The target is a nucleotidyltransferase domain-containing protein from Azospirillaceae.

Target sequence: MSWAPDHLPPVTVAARARRREAVVASLREALAHRRPAGVREVVLFGSWARGTFDGRSDIDLLVVTDDDGIAFDVRGLPDAERIDAVVIPAARLAGFLANGHTFYRTAVADGVRIYPSAPHLRGPV

Starting nanobody (VHH), numbered sequentially along the chain: QVQLVESGGGLVQPGRSLRLSCAASGYTIRFNPVAWYRQAPGKQRELVASIRSRGSTKYADSVKGRFTISRDNGKNTVYLQMNSLKPEDTAVYYCNVGKEAYWGQGTQVTVSS

Predicted complex (target, then binder):
């Protein structure tokens, strides 16, 4: 019985999962080393977080900061040329979430925290 | 303090061009999405054009082929080149950074004979 053409083969699914794990681990390690000043949390979202990425997909990061005006420099991170970051202070993010802002709610709901790596720190603040 | 200052709006005849600028201070645009929105009287604010840090762009169907968004990271400035302007393009144009996180005050574009 032939494979249905609208399904991905199991080997392709497994390879994508391994590539996702490698990229996540690499970013976690780099951010743990960098300890970026004024950054409270970094969350991977979008197709890389969901595992639905392809060869053209950006690596989407939500970067939650302590205050307005704090920059997040992607240079020197693994796969920096593919990183698409949205940098937002925690207070602004909290306001958007309270108001049901579709982009931020989706990013947080699907997101995988990659900085800090400590699991006891959770939530928007 | 983050500030976004738009300029380049004005009154022009149909078919002419304008170039809008948005100078950012207190925040770097290099690592964040940037966009232009517009709001005509009595209408909702709508996305016109956006650009990601990697340079990929999106445009509203009504402006495709006529408008071009661009960014100069060295000047921390976002541009909107508006060609072949139509009366329907009349609106206040707003610069946006960070997926609606930061907004400029707006600049008026009026296309009228």
């Amino acid at each position: 019985m032939s494979w249905a053409p609208d399904h991905l083969p199991p080997v392709t699914v497994a390879a994508r999962a391994r590539r996702r794990e490698a990229v996540v681990a690499s970013l976690r390690e780099a951010l743990a080393h960098r300890r970026p000043a004024g950054v409270r949390e970094v969350v991977l979202f979008g197709s890389w977080a969901r595992g639905t990425f392809d060869g053209r997909s950006d690596i989407d990061l939500l970067v939650v900061t302590d205050d307005d005006g704090i920059a997040f420099d992607v240079r020197g991170l693994p796969d920096a040329e593919r990183i698409d970051a949205v940098v937002i202070p925690a207070a602004r993010l909290a306001g958007f979430l309270a108001n049901g802002h579709t982009f931020y709610r989706t990013a947080v709901a699907d997101g995988v925290r990659i900085y800090p790596s400590a699991p006891h720190l959770r939530g928007p603040v | 303090q983050v500030q976004l200052v738009e300029s380049g709006g004005g009154l022009v005849q149909p078919g002419r061009s304008l170039r809008l600028s948005c100078a950012a201070s207190g925040y770097t645009i290099r690592f964040n999405p940037v966009a232009w929105y517009r709001q005509a009287p009595g209408k909702q604010r709508e996305l016109v054009a956006s650009i990601r840090s990697r340079g990929s762009t999106k445009y509203a169907d009504s402006v495709k082929g006529r408008f071009t968004i661009s960014r100069d990271n060295g000047k921390n400035t976002v541009y909107l080149q508006m060609n072949s302007l139509k009366p329907e393009d009349t609106a206040v144009y707003y610069c946006n950074v960070g997926k609606e996180a930061y907004w400029g005050q707006g600049t008026q574009v009026t296309v009228s004979s």

All structures and binding effects described here are computed predictions, not experimental measurements.

The CDR1 mutation F31R is predicted to be severely damaging. In the starting binder, Phe31 rests against target Asp73 and Val74, whereas the mutant cannot be placed reliably on the target. A flexible, charged side chain is probably a poor substitute for a ring here, especially beside target Arg75.

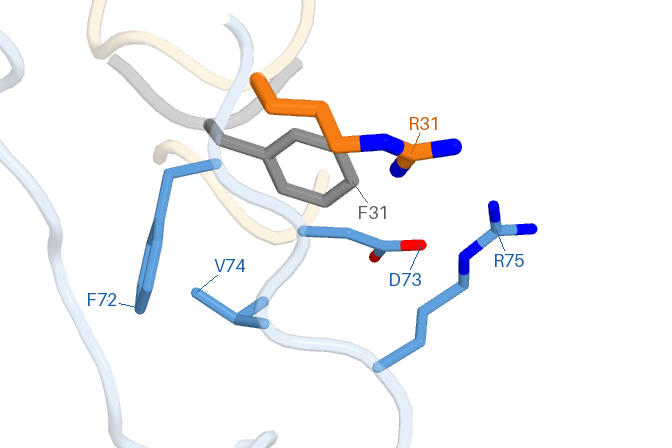
F31R beside target Phe72, Asp73, Val74 and Arg75, with the old side chain gray, the new one orange and target residues blue. Throughout, dashed lines are the polar contacts of just the one model drawn; the text follows the consensus of the predictions, so the two can differ.

Y27G, also in CDR1, is predicted to be neutral, and the starting design remains the incumbent, the best so far. Binder Tyr27 hydrogen-bonds to the backbone of target Val87, while glycine only grazes target Gly69. The tyrosine appears dispensable, even though CDR2 also loses contacts with target Asp58 and Asp60.

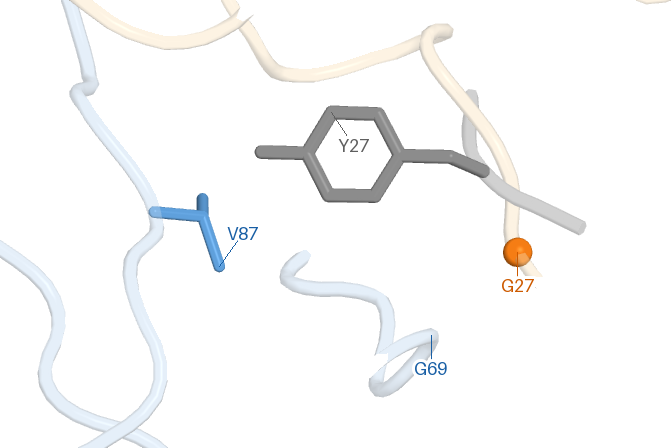
Y27G with target Gly69 and Val87.

The F31V mutant is predicted to bind worse. Valine lies against target Val87 and gives up the ring's contacts with Asp73 and Val74, suggesting that hydrophobicity is insufficient without the reach of phenylalanine.

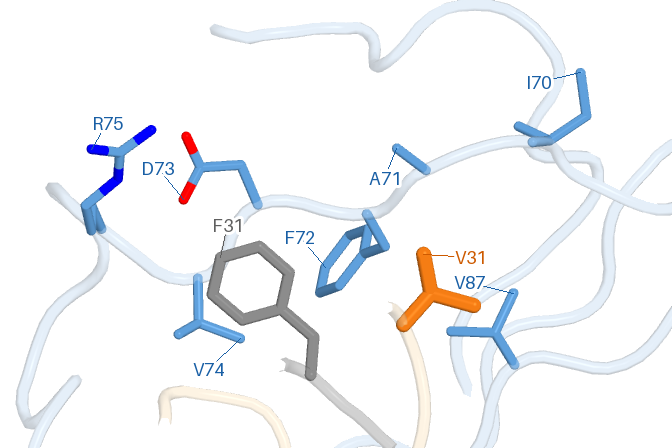
F31V with target Ile70 through Arg75 and Val87.

N32Y in CDR1 is expected to reduce affinity. Binder Asn32 hydrogen-bonds to the backbone of target Val87; tyrosine bonds to that of target Phe72 and lies against Ala85 and Val87. Binder Phe31 gains a backbone bond to target Ala85 but leaves Asp73, and binder Tyr27 and Tyr102 lose hydrogen bonds. The larger residue may displace its neighbours.

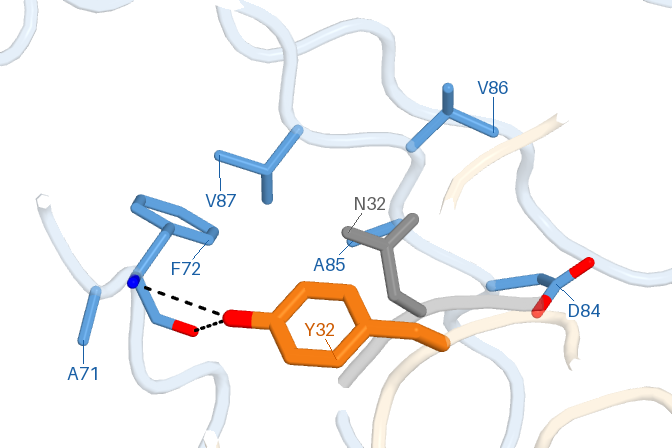
N32Y with target Phe72, Ala85, Val86 and Val87.

In CDR3, K99M is predicted to be beneficial, and this mutant becomes the incumbent. Methionine preserves lysine's packing with target Val86 and Phe103 and its backbone hydrogen bond to Tyr104, and now packs against Tyr104 too. An uncharged chain plausibly suits this nonpolar, aromatic patch better. Binder Arg54 also gains packing and a backbone hydrogen bond with target Asp84.

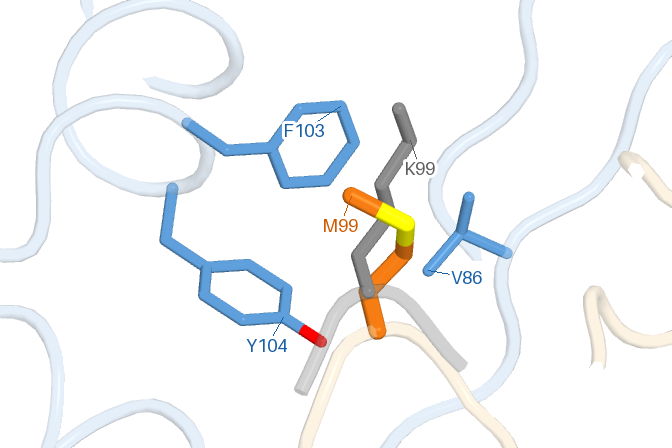
K99M with target Val86, Phe103 and Tyr104.

On this background, K58N in CDR2 is predicted to be deleterious. Neither residue touches the target consistently. The backbone bond from binder Arg54 to target Asp84 disappears, but direct contacts do not explain the result.

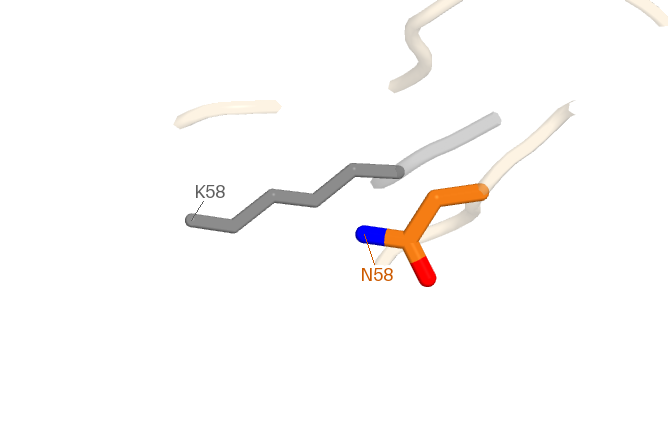
K58N, with no target residue near enough to draw.

The CDR3 mutation E100S is expected to reduce affinity sharply. Serine still touches target Phe96 but lacks glutamate's hydrogen bond to His101, perhaps because it is too short. Binder Ser53 and Arg54 also lose contacts with target Ala85 and Asp84, respectively, so the effect may spread beyond CDR3.

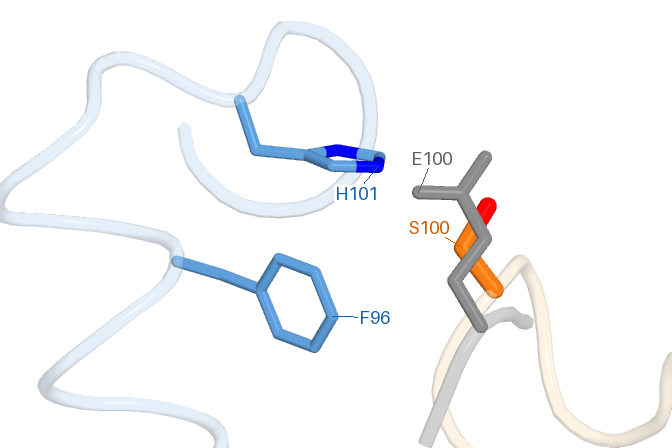
E100S with target Phe96 and His101.

Together, G26A, R30W and F31L in CDR1 and R54Y in CDR2 are predicted to be highly damaging, and no dependable bound model emerges. In the incumbent, Phe31 covers target Phe72 through Arg75, while binder Arg54 runs along target Glu81 through Asp84 and forms a salt bridge with Asp58. Disturbing these could outweigh any relief of repulsion between binder Arg30 and target Arg75, though the effects are not separable.

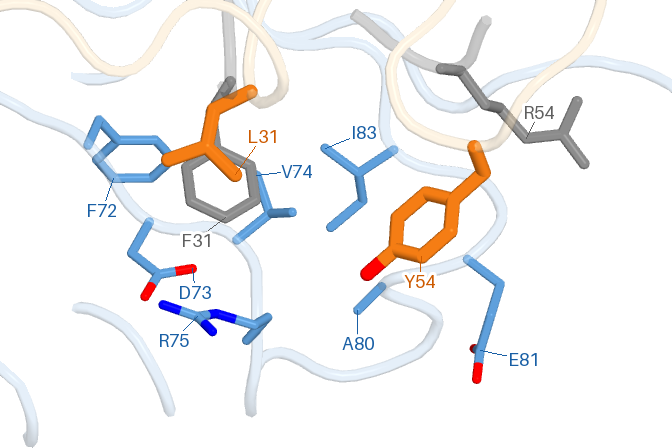
R54Y and F31L with target Phe72 through Arg75, Glu81 and Ile83.

A mutant combining Y27E, R52N, G98S and E100L across all three CDRs is predicted to bind far worse. Its placement is uncertain. It removes the side chains behind the salt bridge from binder Arg52 to target Asp84 and the hydrogen bond from binder Glu100 to target His101, and either loss might contribute.

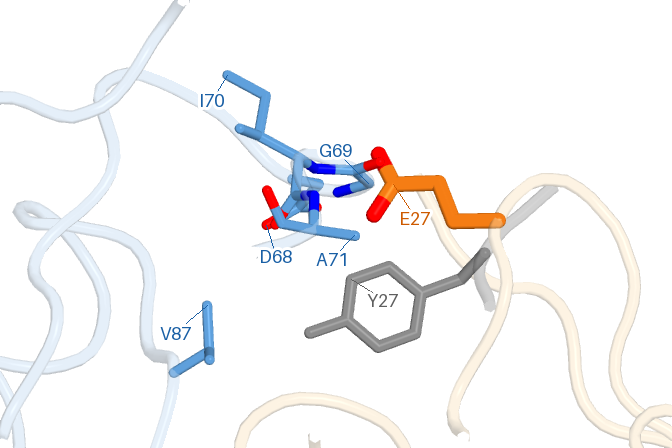
Y27E overlaid on the incumbent's pose, with target Asp68 through Ala71 and Val87.

Y102N in CDR3 is predicted to be strongly deleterious. The incumbent's Tyr102 lies against target Asp68, Pro89 and Arg92 and hydrogen-bonds to the Gly69 backbone. The mutant has no well-defined binding mode, possibly because a small amide cannot span the surface that the ring covers.

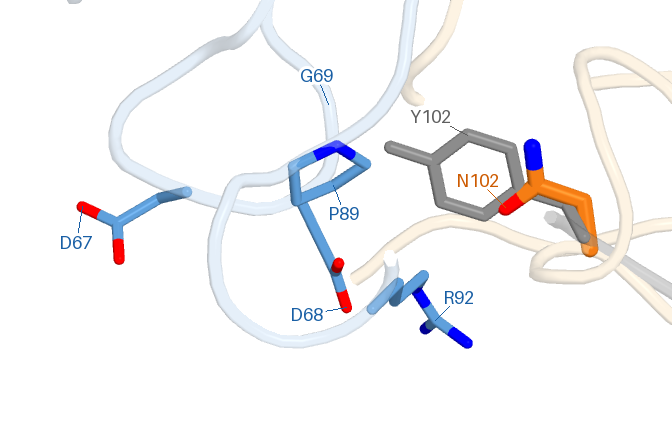
Y102N overlaid on the incumbent's pose, with target Asp68, Gly69, Pro89 and Arg92.

Alone, R52N is expected to reduce affinity. Asparagine still touches target Asp84 but cannot form the salt bridge, and binder Ser53 and Arg54 lose hydrogen bonds to the target's Asp84–Ala85 strand. A positive charge here seems to help anchor CDR2 on an acidic patch.

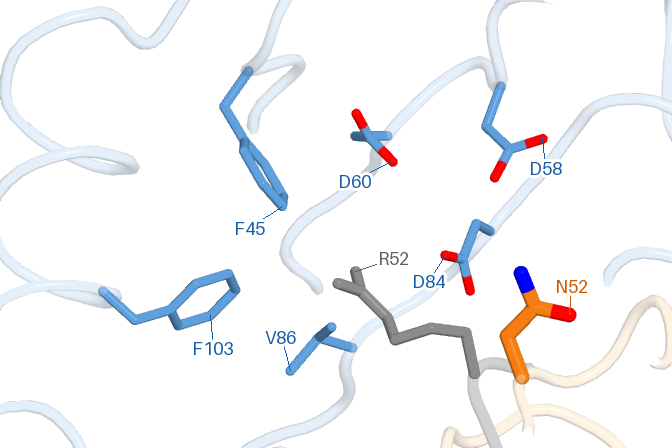
R52N with target Asp58, Asp60, Asp84 and Val86.

Combining P33A in CDR1 with M99Y, E100G and A101G in CDR3 is predicted to be severely damaging. In the incumbent, these positions contact target Val86, Ile88, Arg92, Phe96, His101, Phe103 and Tyr104; the mutant yields no trustworthy complex. Adjacent glycines may loosen the loop and tyrosine may crowd its site, but no single cause is isolated.

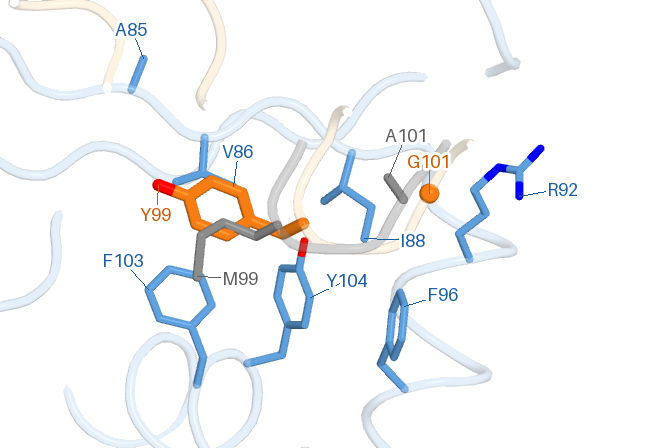
M99Y and A101G overlaid on the incumbent's pose, with target Val86, Ile88, Arg92, Phe103 and Tyr104.

With F31L alone, the nanobody is predicted to bind much worse. Leucine merely brushes target Phe72, Asp73 and Ala85, whereas phenylalanine packs along Phe72 through Arg75. Taken with the valine and arginine mutants, this suggests that the target loop prefers a broad, flat ring.

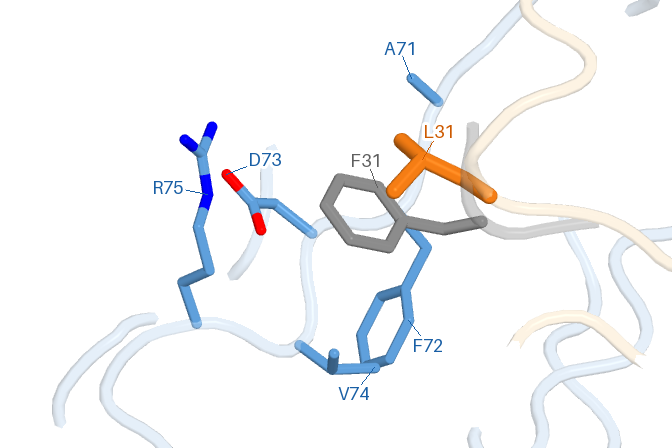
F31L with target Ala71 through Arg75.

The set G26Y, P33L, R54W and A101P, spanning the three CDRs, is expected to reduce affinity greatly. No reliable complex is obtained, so explanations are tentative. Tryptophan cannot reproduce binder Arg54's salt bridge to target Asp58, and proline may distort the backbone through which binder Ala101 bonds to target Arg92.

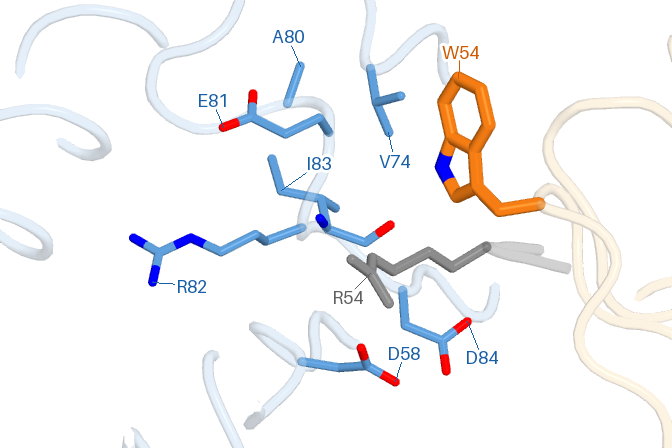
R54W overlaid on the incumbent's pose, with target Asp58 and Ala80 through Asp84.

Jointly, Y27I, R52K, R54K and G98S are predicted to be advantageous, and they join K99M in the new incumbent. Binder Lys52 forms salt bridges with target Asp58 and Asp84, where the preceding arginine paired only with Asp84. Binder Lys54 keeps the bridge to target Asp58, although it touches less of the target than arginine did.

Binder Ser98 retains glycine's backbone bond to target Tyr104 and adds a hydrogen bond to the Val87 backbone, as binder Asn32 loses its own. Binder Ile27 keeps contact with target Gly69 but not Ile70 or Ala71. The gain cannot be assigned to any one mutation.

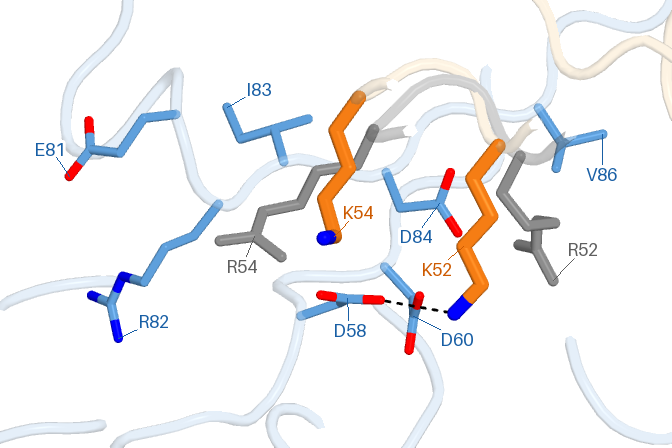
R54K and R52K with target Asp58, Asp60 and Glu81 through Asp84.

The reversion K52R is predicted to be neutral, so Lys52 stays. Arginine makes the same salt bridges with target Asp58 and Asp84, while binder Lys54 loses contact with target Arg82. Positive charge appears to matter more than which residue supplies it, and R52K alone is unlikely to explain the preceding gain.

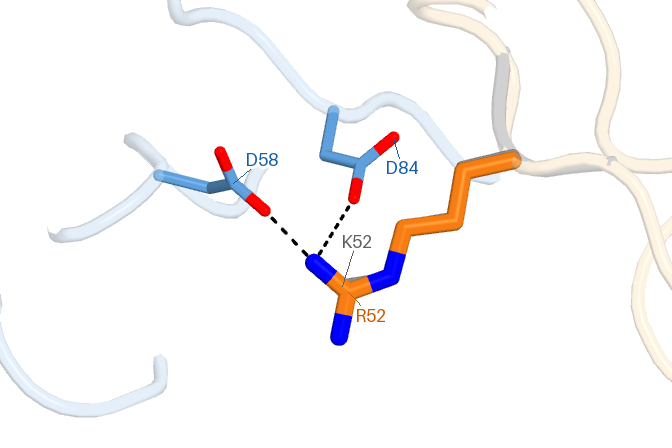
K52R with target Asp58 and Asp84.

A mutant carrying R30Y, P33F, S53G and E100F is predicted to be strongly deleterious. Binder Tyr30 removes the like charge near target Arg75 but finds no stable partner, and binder Phe33 trades packing against target Val86 for a backbone bond with Ala85. Binder Gly53 keeps only its backbone bond to target Asp84, losing serine's other contacts with Asp84 and Ala85. Binder Phe100 touches target Phe96 and His101 without the hydrogen bond. These losses may act together.

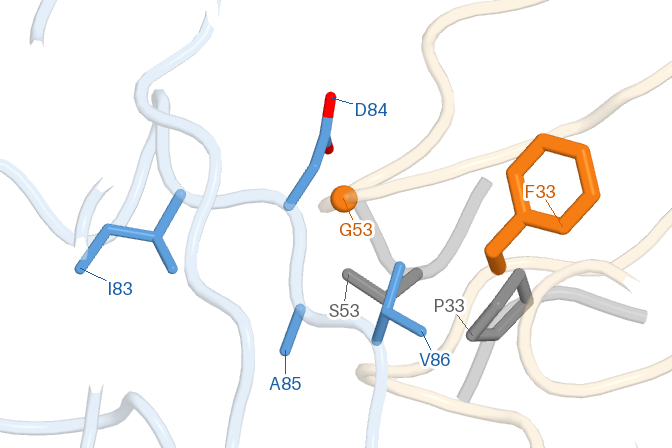
S53G and P33F with target Ile83 through Val86.

The best design overall carries Y27I, R52K, R54K, G98S and K99M. It is predicted to bind far better than the starting nanobody, and its interface is modelled with confidence.

Final sequence: QVQLVESGGGLVQPGRSLRLSCAASGITIRFNPVAWYRQAPGKQRELVASIKSKGSTKYADSVKGRFTISRDNGKNTVYLQMNSLKPEDTAVYYCNVSMEAYWGQGTQVTVSS

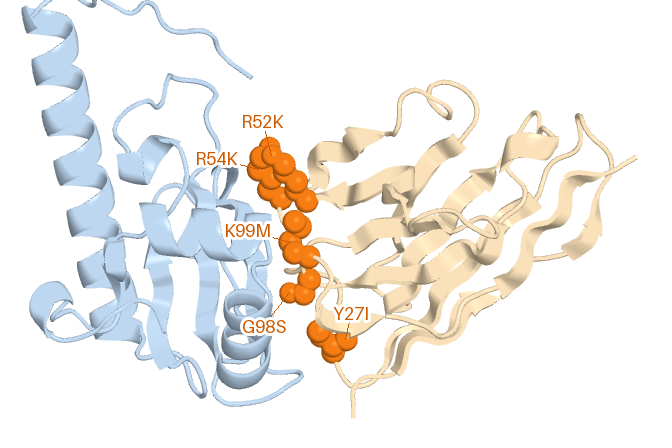
The final complex, with the target pale blue, the binder pale orange and side chains that differ from the start as orange spheres.

The predictions favor a binder that engages the target's Ile83–Val87 strand and its surroundings with all three CDRs. In CDR1, they favor Phe31 against the target's Phe72–Arg75 loop, while binder position 27 is permissive. In CDR2, they favor lysine or arginine at 52 and 54, facing target Asp58 and Asp84, with binder Ser53 hydrogen-bonding to the strand. In CDR3, they favor nonpolar Met99 against target Val86, Phe103 and Tyr104, binder Glu100 reaching target His101, and binder Tyr102 against target Asp68 and Arg92. Support for binder positions 53 and 54, and for Ser98, comes only from contacts and combined mutations.

The predictions disfavor aliphatic or basic replacements at binder position 31, tyrosine at 32, loss of charge at 52, asparagine at 58, and shorter side chains at 100 or 102. Among combined mutations, they favor a set that preserves the chemistry of these anchors over sets that replace it.